A phenylalanine at the end of a helix was the landmark of this site on an acetyltransferase from Prevotella bivia. The starting binder, a nanobody, gathered several side chains around its ring and reached across to the target's N-terminal strand. All structures and outcomes described here were computed, and none was measured in an assay.

Target sequence: MITLRYTVDEASLLQVKKYICKVSNDFNPPFIEEVKDLDMYLDKICSKAKRFEVWLDNILIGLMFAYLNEELSQIYIPFISVDRDYRKRGIARALLDQLKFFKGYSFIRLEVIKNNEALFFYRKYGFVIEENRNNKYLMKYSI

Starting nanobody: DVQLVESGGGLVQPGGSLRLSCAASESSFSKIFMAWYRQGPGEQRELVAVISPEGGTRYADSVKGRFTISRDNAKNMVYLLMSNLRPEDTAVYYCNRWLGEPWGQGTQVTVSS

This is the structural model for those sequences.
């Protein structure tokens, strides 16, 4: 029996780093190439963002960061990923759905690279393109 | 491994109230979304209410305004306060991690005059 466990802020920095290194090449360009210093990036984001984790037993198979900004009434997602072996099982939708439980927020925003297959997923979830930014779209979901 | 023990069910008249309790043995309880589900006779199990680690809640439309989910992270407990009960609320009620498995035995709630 496959048992998934959804948690908030449980994963250690090491577990997060190992996951990001494992899935980095699922991004175009690879996520590690987008950040100047991975260790510094992880220290900063893990201290300031909420982490939403999905575990299979004790193995991290999905991860989302979210910055909660009350002043802008915004939740911003700098990173969301589901391990490719576990995709198309509703896990990414479940991660996004967790953000709806935070009171005082009107919008969820994220950026997606224009030729990324994830664009279809976000549109189907209910995101709309808010802004065109060179090689990326800024997308918005109204809560 | 997670053990979930539901309690507090029983027979109640329409318009009555019950409070269900769920004891969880999950060591990360304070970091997990918890939920109540129910399964009526001949029906599929349905989500009733969800509560986030920080206490944010969402409810099925059929129970909004009548049911209240709450949690006590110090005691690893989740509660469902059911008010203004109707015969259609008759079901076995289950507590679980949101989107989790496996299931406990549940607790029977029967609303009948």
């Amino acid at each position: 029996m496959i048992t998934l466990r959804y948690t908030v802020d449980e994963a250690s920095l090491l577990q997060v780093k190992k996951y990001i290194c494992k899935v980095s090449n699922d991004f175009n360009p690879p996520f590690i190439e987008e950040v100047k210093d991975l260790d510094m990036y992880l220290d900063k984001i893990c201290s300031k963002a909420k982490r939403f984790e999905v575990w299979l037993d004790n193995i991290l198979i999905g991860l989302m960061f979210a910055y909660l900004n009350e002043e802008l009434s915004q939740i911003y997602i700098p990173f969301i990923s589901v391990d490719r072996d576990y995709r198309k099982r509703g896990i990414a939708r479940a991660l996004l759905d967790q953000l709806k439980f935070f009171k005082g927020y009107s919008f969820i925003r994220l950026e997606v690279i224009k030729n990324n297959e994830a664009l279809f997923f976000y549109r189907k979830y209910g995101f709309v393109i808010e802004e065109n930014r060179n090689n990326k779209y800024l997308m918005k979901y109204s809560i | 491994d997670v053990q979930l023990v539901e309690s507090g069910g029983g027979l109640v008249q329409p318009g009555g109230s019950l409070r269900l309790s769920c004891a969880a043995s999950e060591s990360s309880f304070s970091k997990i979304f918890m939920a109540w589900y129910r399964q009526g006779p001949g029906e599929q199990r349905e989500l009733v209410a969800v509560i986030s680690p920080e206490g944010g809640t969402r409810y099925a439309d059929s129970v909004k305004g009548r049911f209240t989910i709450s949690r006590d992270n110090a005691k690893n407990m989740v509660y469902l306060l059911m008010s203004n009960l109707r015969p259609e609320d008759t079901a076995v009620y289950y507590c679980n991690r949101w989107l989790g498995e496996p299931w406990g035995q549940g607790t029977q709630v029967t609303v009948s005059s």

Residues are numbered sequentially along each chain, without an antibody numbering scheme. That phenylalanine, target F101, lay against binder F33 in CDR1, V50, S52 and R58 in CDR2, and W98 in CDR3. Along the strand and the following loop, binder K31 made a backbone hydrogen bond with target V8, and binder S28 hydrogen-bonded to target E10. Each design was made from, and compared with, the best so far, called the incumbent.

## Design 1

W98→L + G100→E ranked far worse than the starting nanobody. Binder W98 had lain across target D97, Q98 and F101, while binder G100 had no steady partner. The variant could not be placed reliably. Leucine may have been too small to replace the broad indole, though removing a flexible glycine could also have disturbed CDR3.

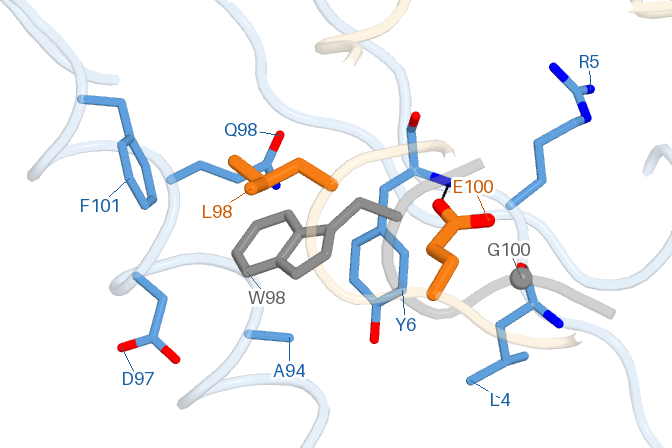
W98→L + G100→E near target Y6, D97, Q98 and F101, with old side chains gray, new ones orange and target residues blue. These views use one predicted model apiece and draw its polar contacts as dashes; some don't hold up in repeat predictions, and the text doesn't count them.

## Design 2

I32→F + G56→L scored far below the incumbent. Binder I32 had only grazed target R5, Y6 and T7, and binder G56 had skimmed target F101. No dependable binding geometry emerged, so crowding by the larger side chains is only a plausible explanation.

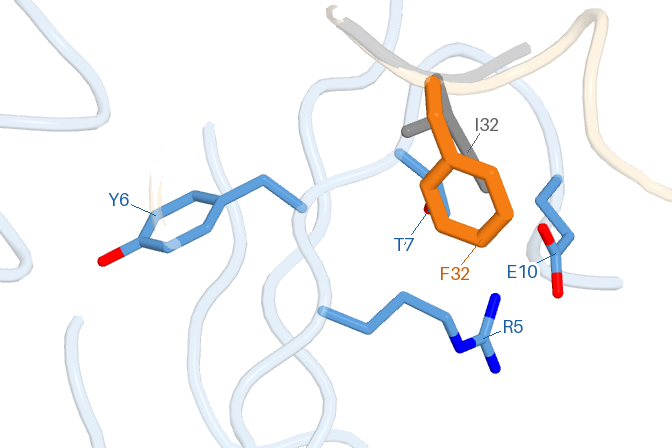
I32→F laid onto the incumbent's pose, beside target R5, Y6, T7 and E10.

## Design 3

With S28→H + R58→D, predicted affinity was far lower. The edits replaced the small hydroxyl that bonded to target E10 and the long side chain resting on target F101. Either change could have mattered, and the modelled complex was too uncertain to separate them.

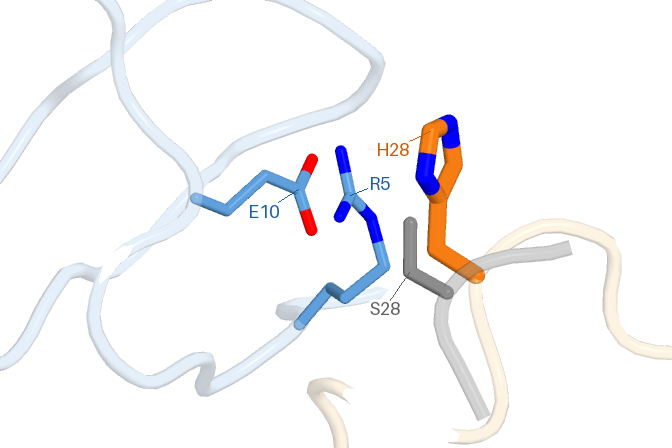
S28→H beside target R5 and E10.

## Design 4

E54→D + P102→I ranked better and became the incumbent. The shorter acid gave up a salt bridge with target K50, only brushing it and target F102. Binder I102 found no steady contact where proline had grazed target M1. Elsewhere, binder W98 gained packing against target A94, while binder S52 left target F101. The salt bridge thus seemed dispensable, but the edited residues' contacts did not explain the gain.

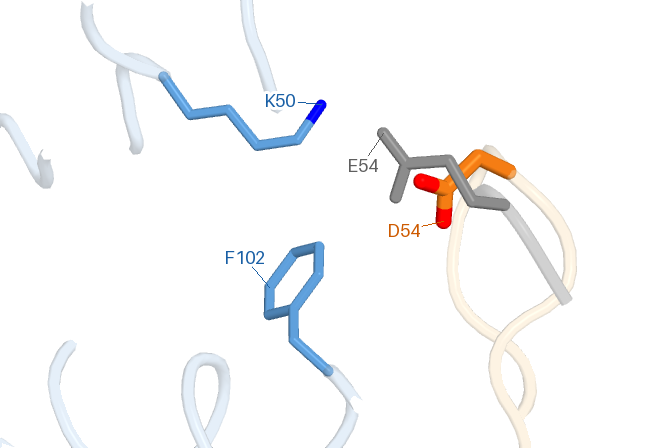
E54→D beside target K50 and F102.

## Design 5

I32→V + S52→A + I102→P scored about level with the incumbent, which stayed. Valine, one carbon smaller, lost isoleucine's packing against target R5 and lightly touched target Y6 and T7. Binder A52 just reached target F101, and the restored proline had no regular partner. These positions appeared to contribute little here.

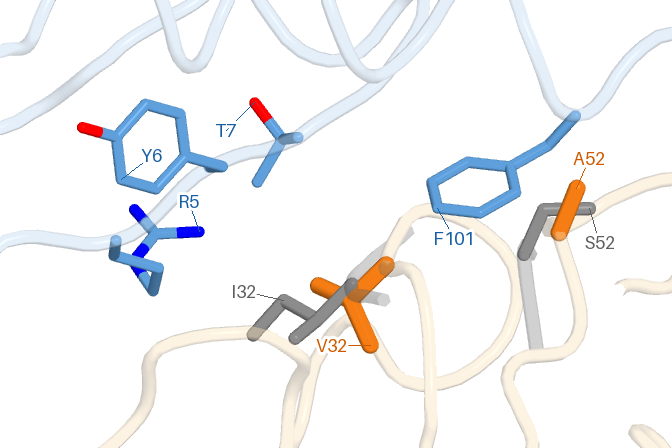
I32→V + S52→A near target R5, Y6, T7 and F101.

## Design 6

F33→W + V50→T + R97→Y was predicted to destabilize the complex. Binder W33 kept the old contacts and added others, including hydrogen bonds to target Q98 and the Y6 backbone, while binder T50 still met target F101. Tyrosine lay against target T3 and R5 but lacked arginine's hydrogen bond to the target L4 backbone. That loss, or a polar threonine beside an aromatic ring, may have outweighed the added contacts.

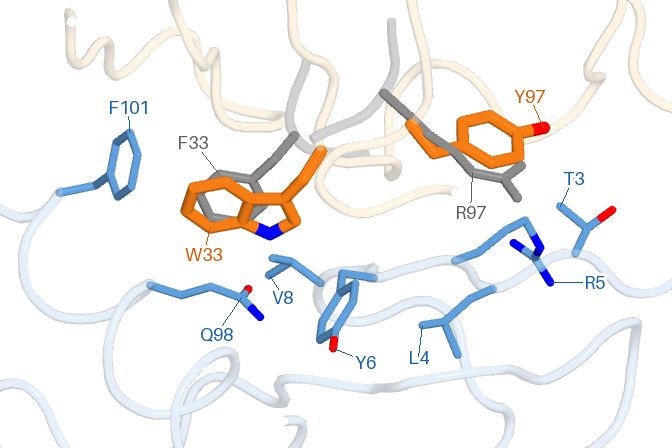
F33→W + R97→Y with target T3, L4, R5, Y6, Q98 and F101.

## Design 7

V50→R + P53→D + D54→V ranked far worse. Binder V50 and P53 had covered target F101 and V8, respectively. Putting charges against these nonpolar groups probably carried a cost in shedding water, although no trustworthy pose was available to show it.

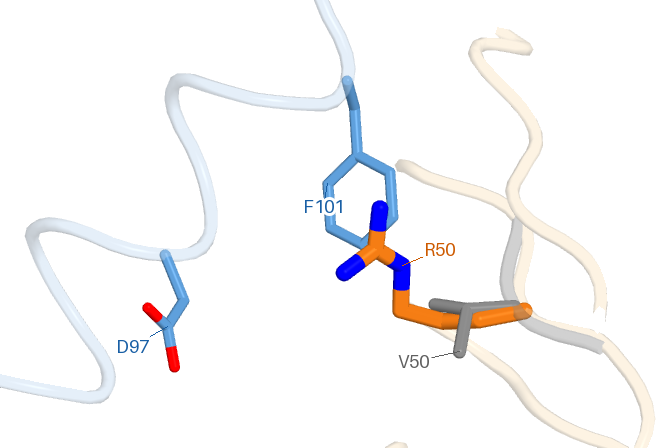
V50→R laid onto the incumbent's pose, near target D97 and F101.

## Design 8

Predicted affinity for F33→Y + D54→L + R97→Q was far lower. Binder F33 had nestled among target V8, Q98 and F101, where an added hydroxyl might fit poorly. Glutamine may also have been too short to keep arginine's bond to the target L4 backbone. Binder D54 had little contact to lose. With the variant's placement unresolved, these remained guesses.

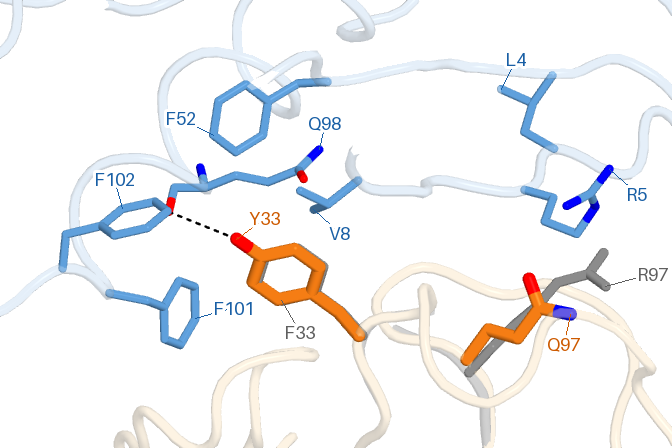
F33→Y + R97→Q among target L4, R5, V8, Q98 and F101.

## Design 9

F33→Y + V50→Y + L99→N scored far below the incumbent, with no convincing docked arrangement. All three edits added polar groups where hydrophobic side chains had met the target, the first two at F101 and the third at Y6. Two tyrosines may also have overfilled the space around target F101.

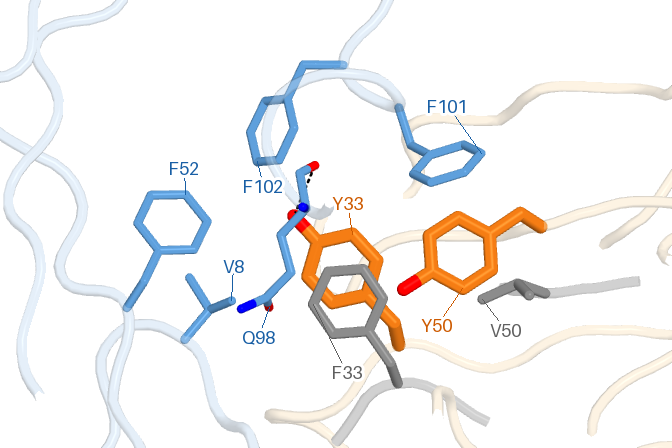
F33→Y + V50→Y near target V8, Q98, F101 and F102.

## Design 10

L99→A + E101→L ranked worse. Alanine still rested against target Y6, and binder L101, like the glutamate before it, only skimmed the target's N-terminus. Binder K31 lost its packing against target E10. That distant change may have contributed, since the local contacts offered little explanation.

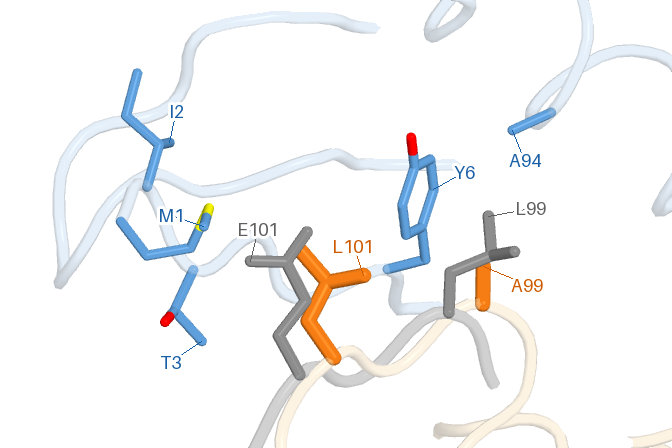
L99→A + E101→L beside target M1, I2, T3 and Y6.

## Design 11

G56→R + R58→N + E101→I was predicted to destabilize the complex greatly. Binder R58 had stretched over target K100 and F101, whereas the other two positions made only glancing contacts. The new pose was uncertain. As in design 2, a large residue had replaced binder G56, suggesting that this turn needed glycine's size or flexibility.

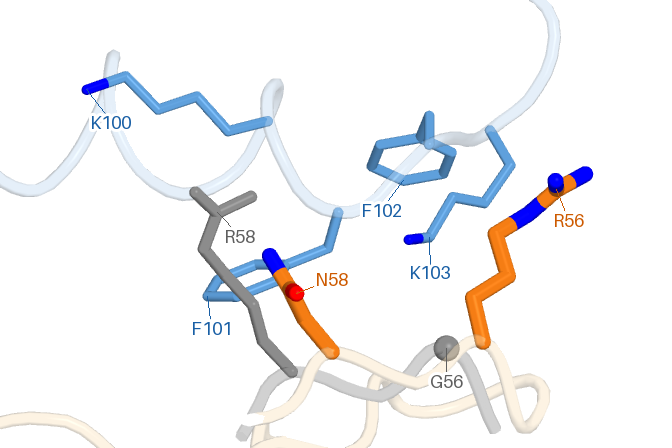
G56→R + R58→N near target K100, F101, F102 and K103.

## Design 12

For S28→T + I32→P + R97→K, predicted affinity was far lower, and no reliable complex emerged. Proline may have distorted the backbone next to binder K31, which had paired with target V8. The milder-looking edits also altered hydrogen-bonding residues, binder S28 at target E10 and binder R97 at target L4.

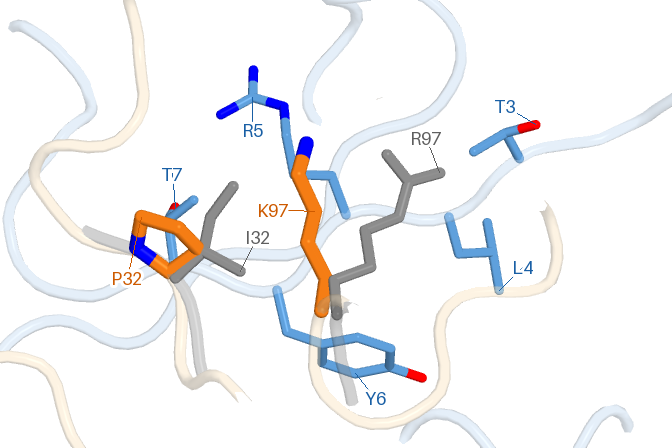
I32→P + R97→K along target residues T3 to T7.

## Design 13

K31→L + F33→S + V50→A ranked far worse. Binder K31 had engaged target V8, D9 and E10, while binder F33 and V50 had flanked target F101. The variant had no well-defined placement, but shrinking the latter two probably removed much of the ring's hydrophobic cover.

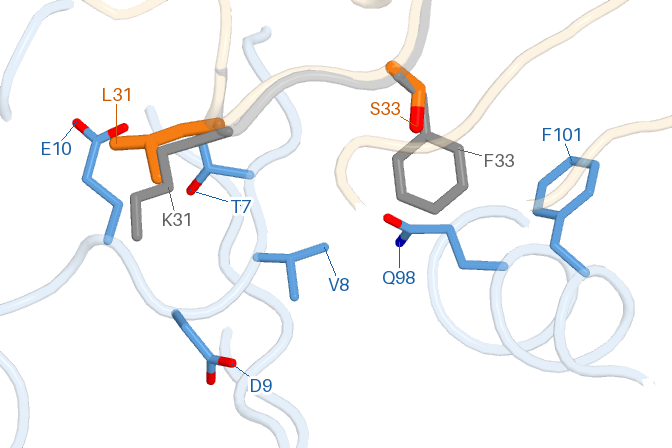
K31→L + F33→S laid onto the incumbent's pose, near target V8, D9, E10, Q98 and F101.

## Design 14

S52→A + E101→L left predicted affinity about unchanged and was not carried forward. Neither serine nor alanine held a steady contact. Binder L101 now leaned on target M1 and T3, but packing at the chain's tip apparently added little.

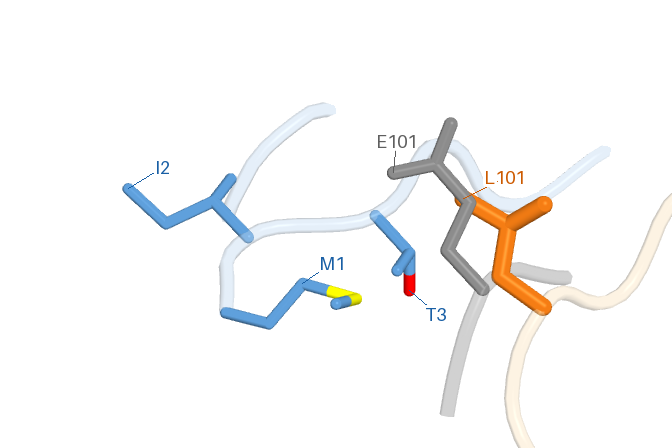
E101→L beside target M1, I2 and T3.

## Design 15

P53→L + R58→G + L99→A scored above the incumbent and replaced it. Binder L53 kept proline's contact with target V8, and binder A99 stayed against target Y6. Glycine surrendered arginine's packing on target K100 and F101, which therefore seemed inessential.

Binder W98 now reached target Y6 and exchanged packing against target A94 for a hydrogen bond to its backbone, while binder I102 met target T3. The smaller alanine may have let the tryptophan settle differently, but it had also appeared in the poorer design 10, so any benefit seemed to depend on the accompanying edits.

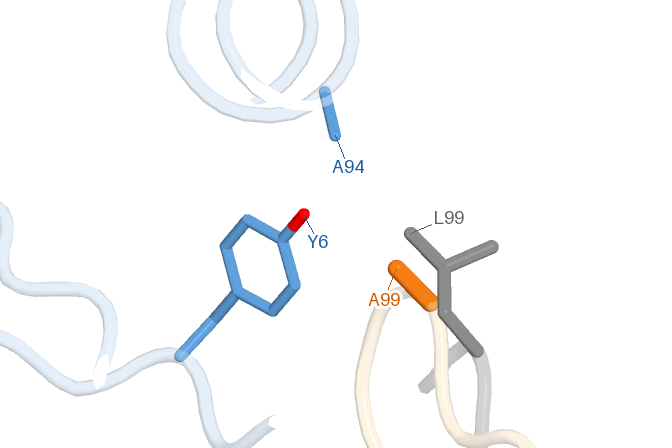
L99→A beside target Y6 and A94.

## Design 16

S28→A + T57→S + E101→F ranked far worse than the new incumbent. Alanine could not keep serine's hydrogen bond to target E10, and binder position 57 remained marginal. The new phenylalanine lay against target T3, but binder R97 and W98 lost their bonds to the backbones of target L4 and A94. The added packing probably could not repay those polar losses.

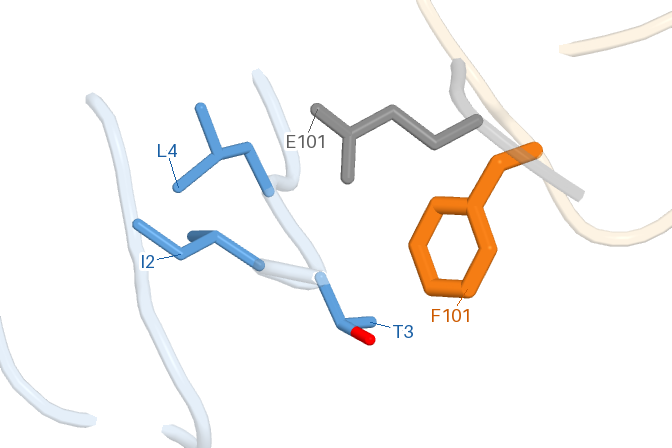
Binder E101→F near target I2, T3 and L4.

## Design 17

With V50→Y + G58→P, predicted affinity was far lower. Compact binder V50 had fitted against target F101, which binder G58 only brushed. Tyrosine may have crowded that ring, or proline strained the binder's backbone; the pose was too doubtful to tell.

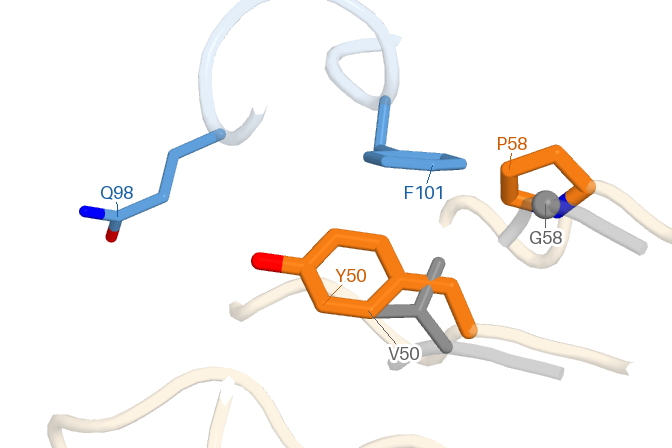
V50→Y + G58→P near target Q98 and F101.

## Design 18

I32→V + E101→L + I102→P scored far above the incumbent and took its place. Binder L101 packed against target L4 and formed a backbone-to-backbone hydrogen bond with it, while binder P102 rested on target M1. Binder V32 kept contact with target T7, though both it and binder R97 stopped packing against target R5. Farther away, binder D54 bonded to the target K103 backbone, and binder E26 came close to the like-charged target E10.

Each edit had appeared earlier in designs that brought no gain. Perhaps proline, in a loop already carrying A99, held the leucine's backbone where it could pair with the target strand, but no variant isolated that effect.

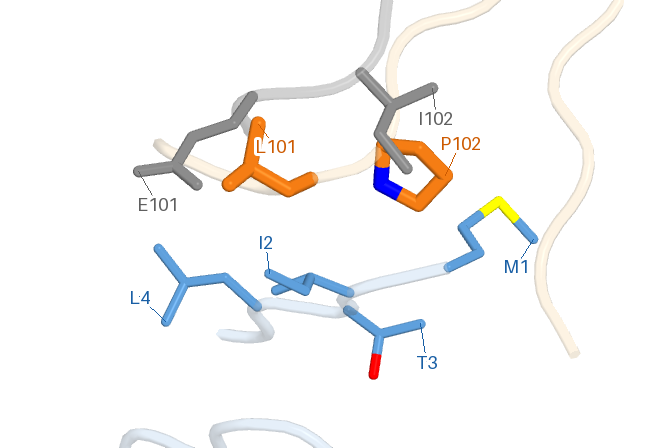
E101→L + I102→P along target M1, I2, T3 and L4.

## The resulting nanobody

Design 18 was the best overall, ranking far better than the start with a confidently predicted interface. It carried I32→V + P53→L + E54→D + R58→G + L99→A + E101→L, position 102 having returned to proline.

Final sequence: DVQLVESGGGLVQPGGSLRLSCAASESSFSKVFMAWYRQGPGEQRELVAVISLDGGTGYADSVKGRFTISRDNAKNMVYLLMSNLRPEDTAVYYCNRWAGLPWGQGTQVTVSS

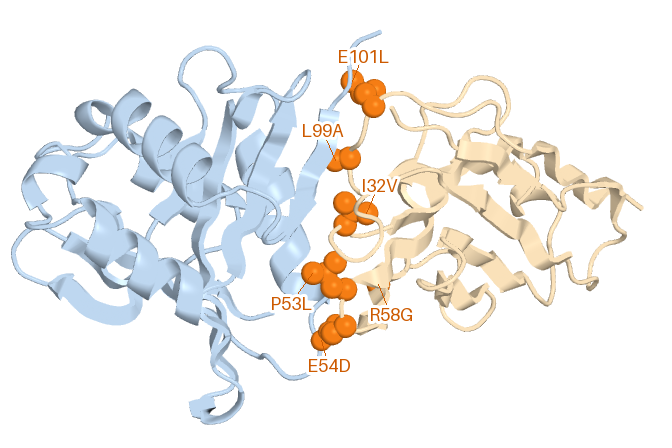
The whole final complex, with the target pale blue, the binder pale orange and side chains that differ from the start as orange spheres.

## What the target wanted

The predictions favored a hydrophobic collar around target F101: phenylalanine at binder position 33, compact valine at 50 and tryptophan at 98, which bridged the helix and target Y6. Nonpolar binder L53, V32 and A99 extended the cover over target V8, T7 and Y6.

They also favored hydrogen bonds along the target's N-terminal stretch, from binder S28 to target E10, binder K31 to the backbones of target V8 and D9, and binder R97 and L101 to the backbone of target L4. Leucine at 101 fared best with proline following it.

Because edits always came in groups, the cautions are inferences. The predictions disfavored designs that shrank or added polarity to the collar, put bulk at binder positions 50 or 56, or replaced binder S28 or R97. Extra contacts did not rescue designs that lost the hydrogen bond to the target L4 backbone.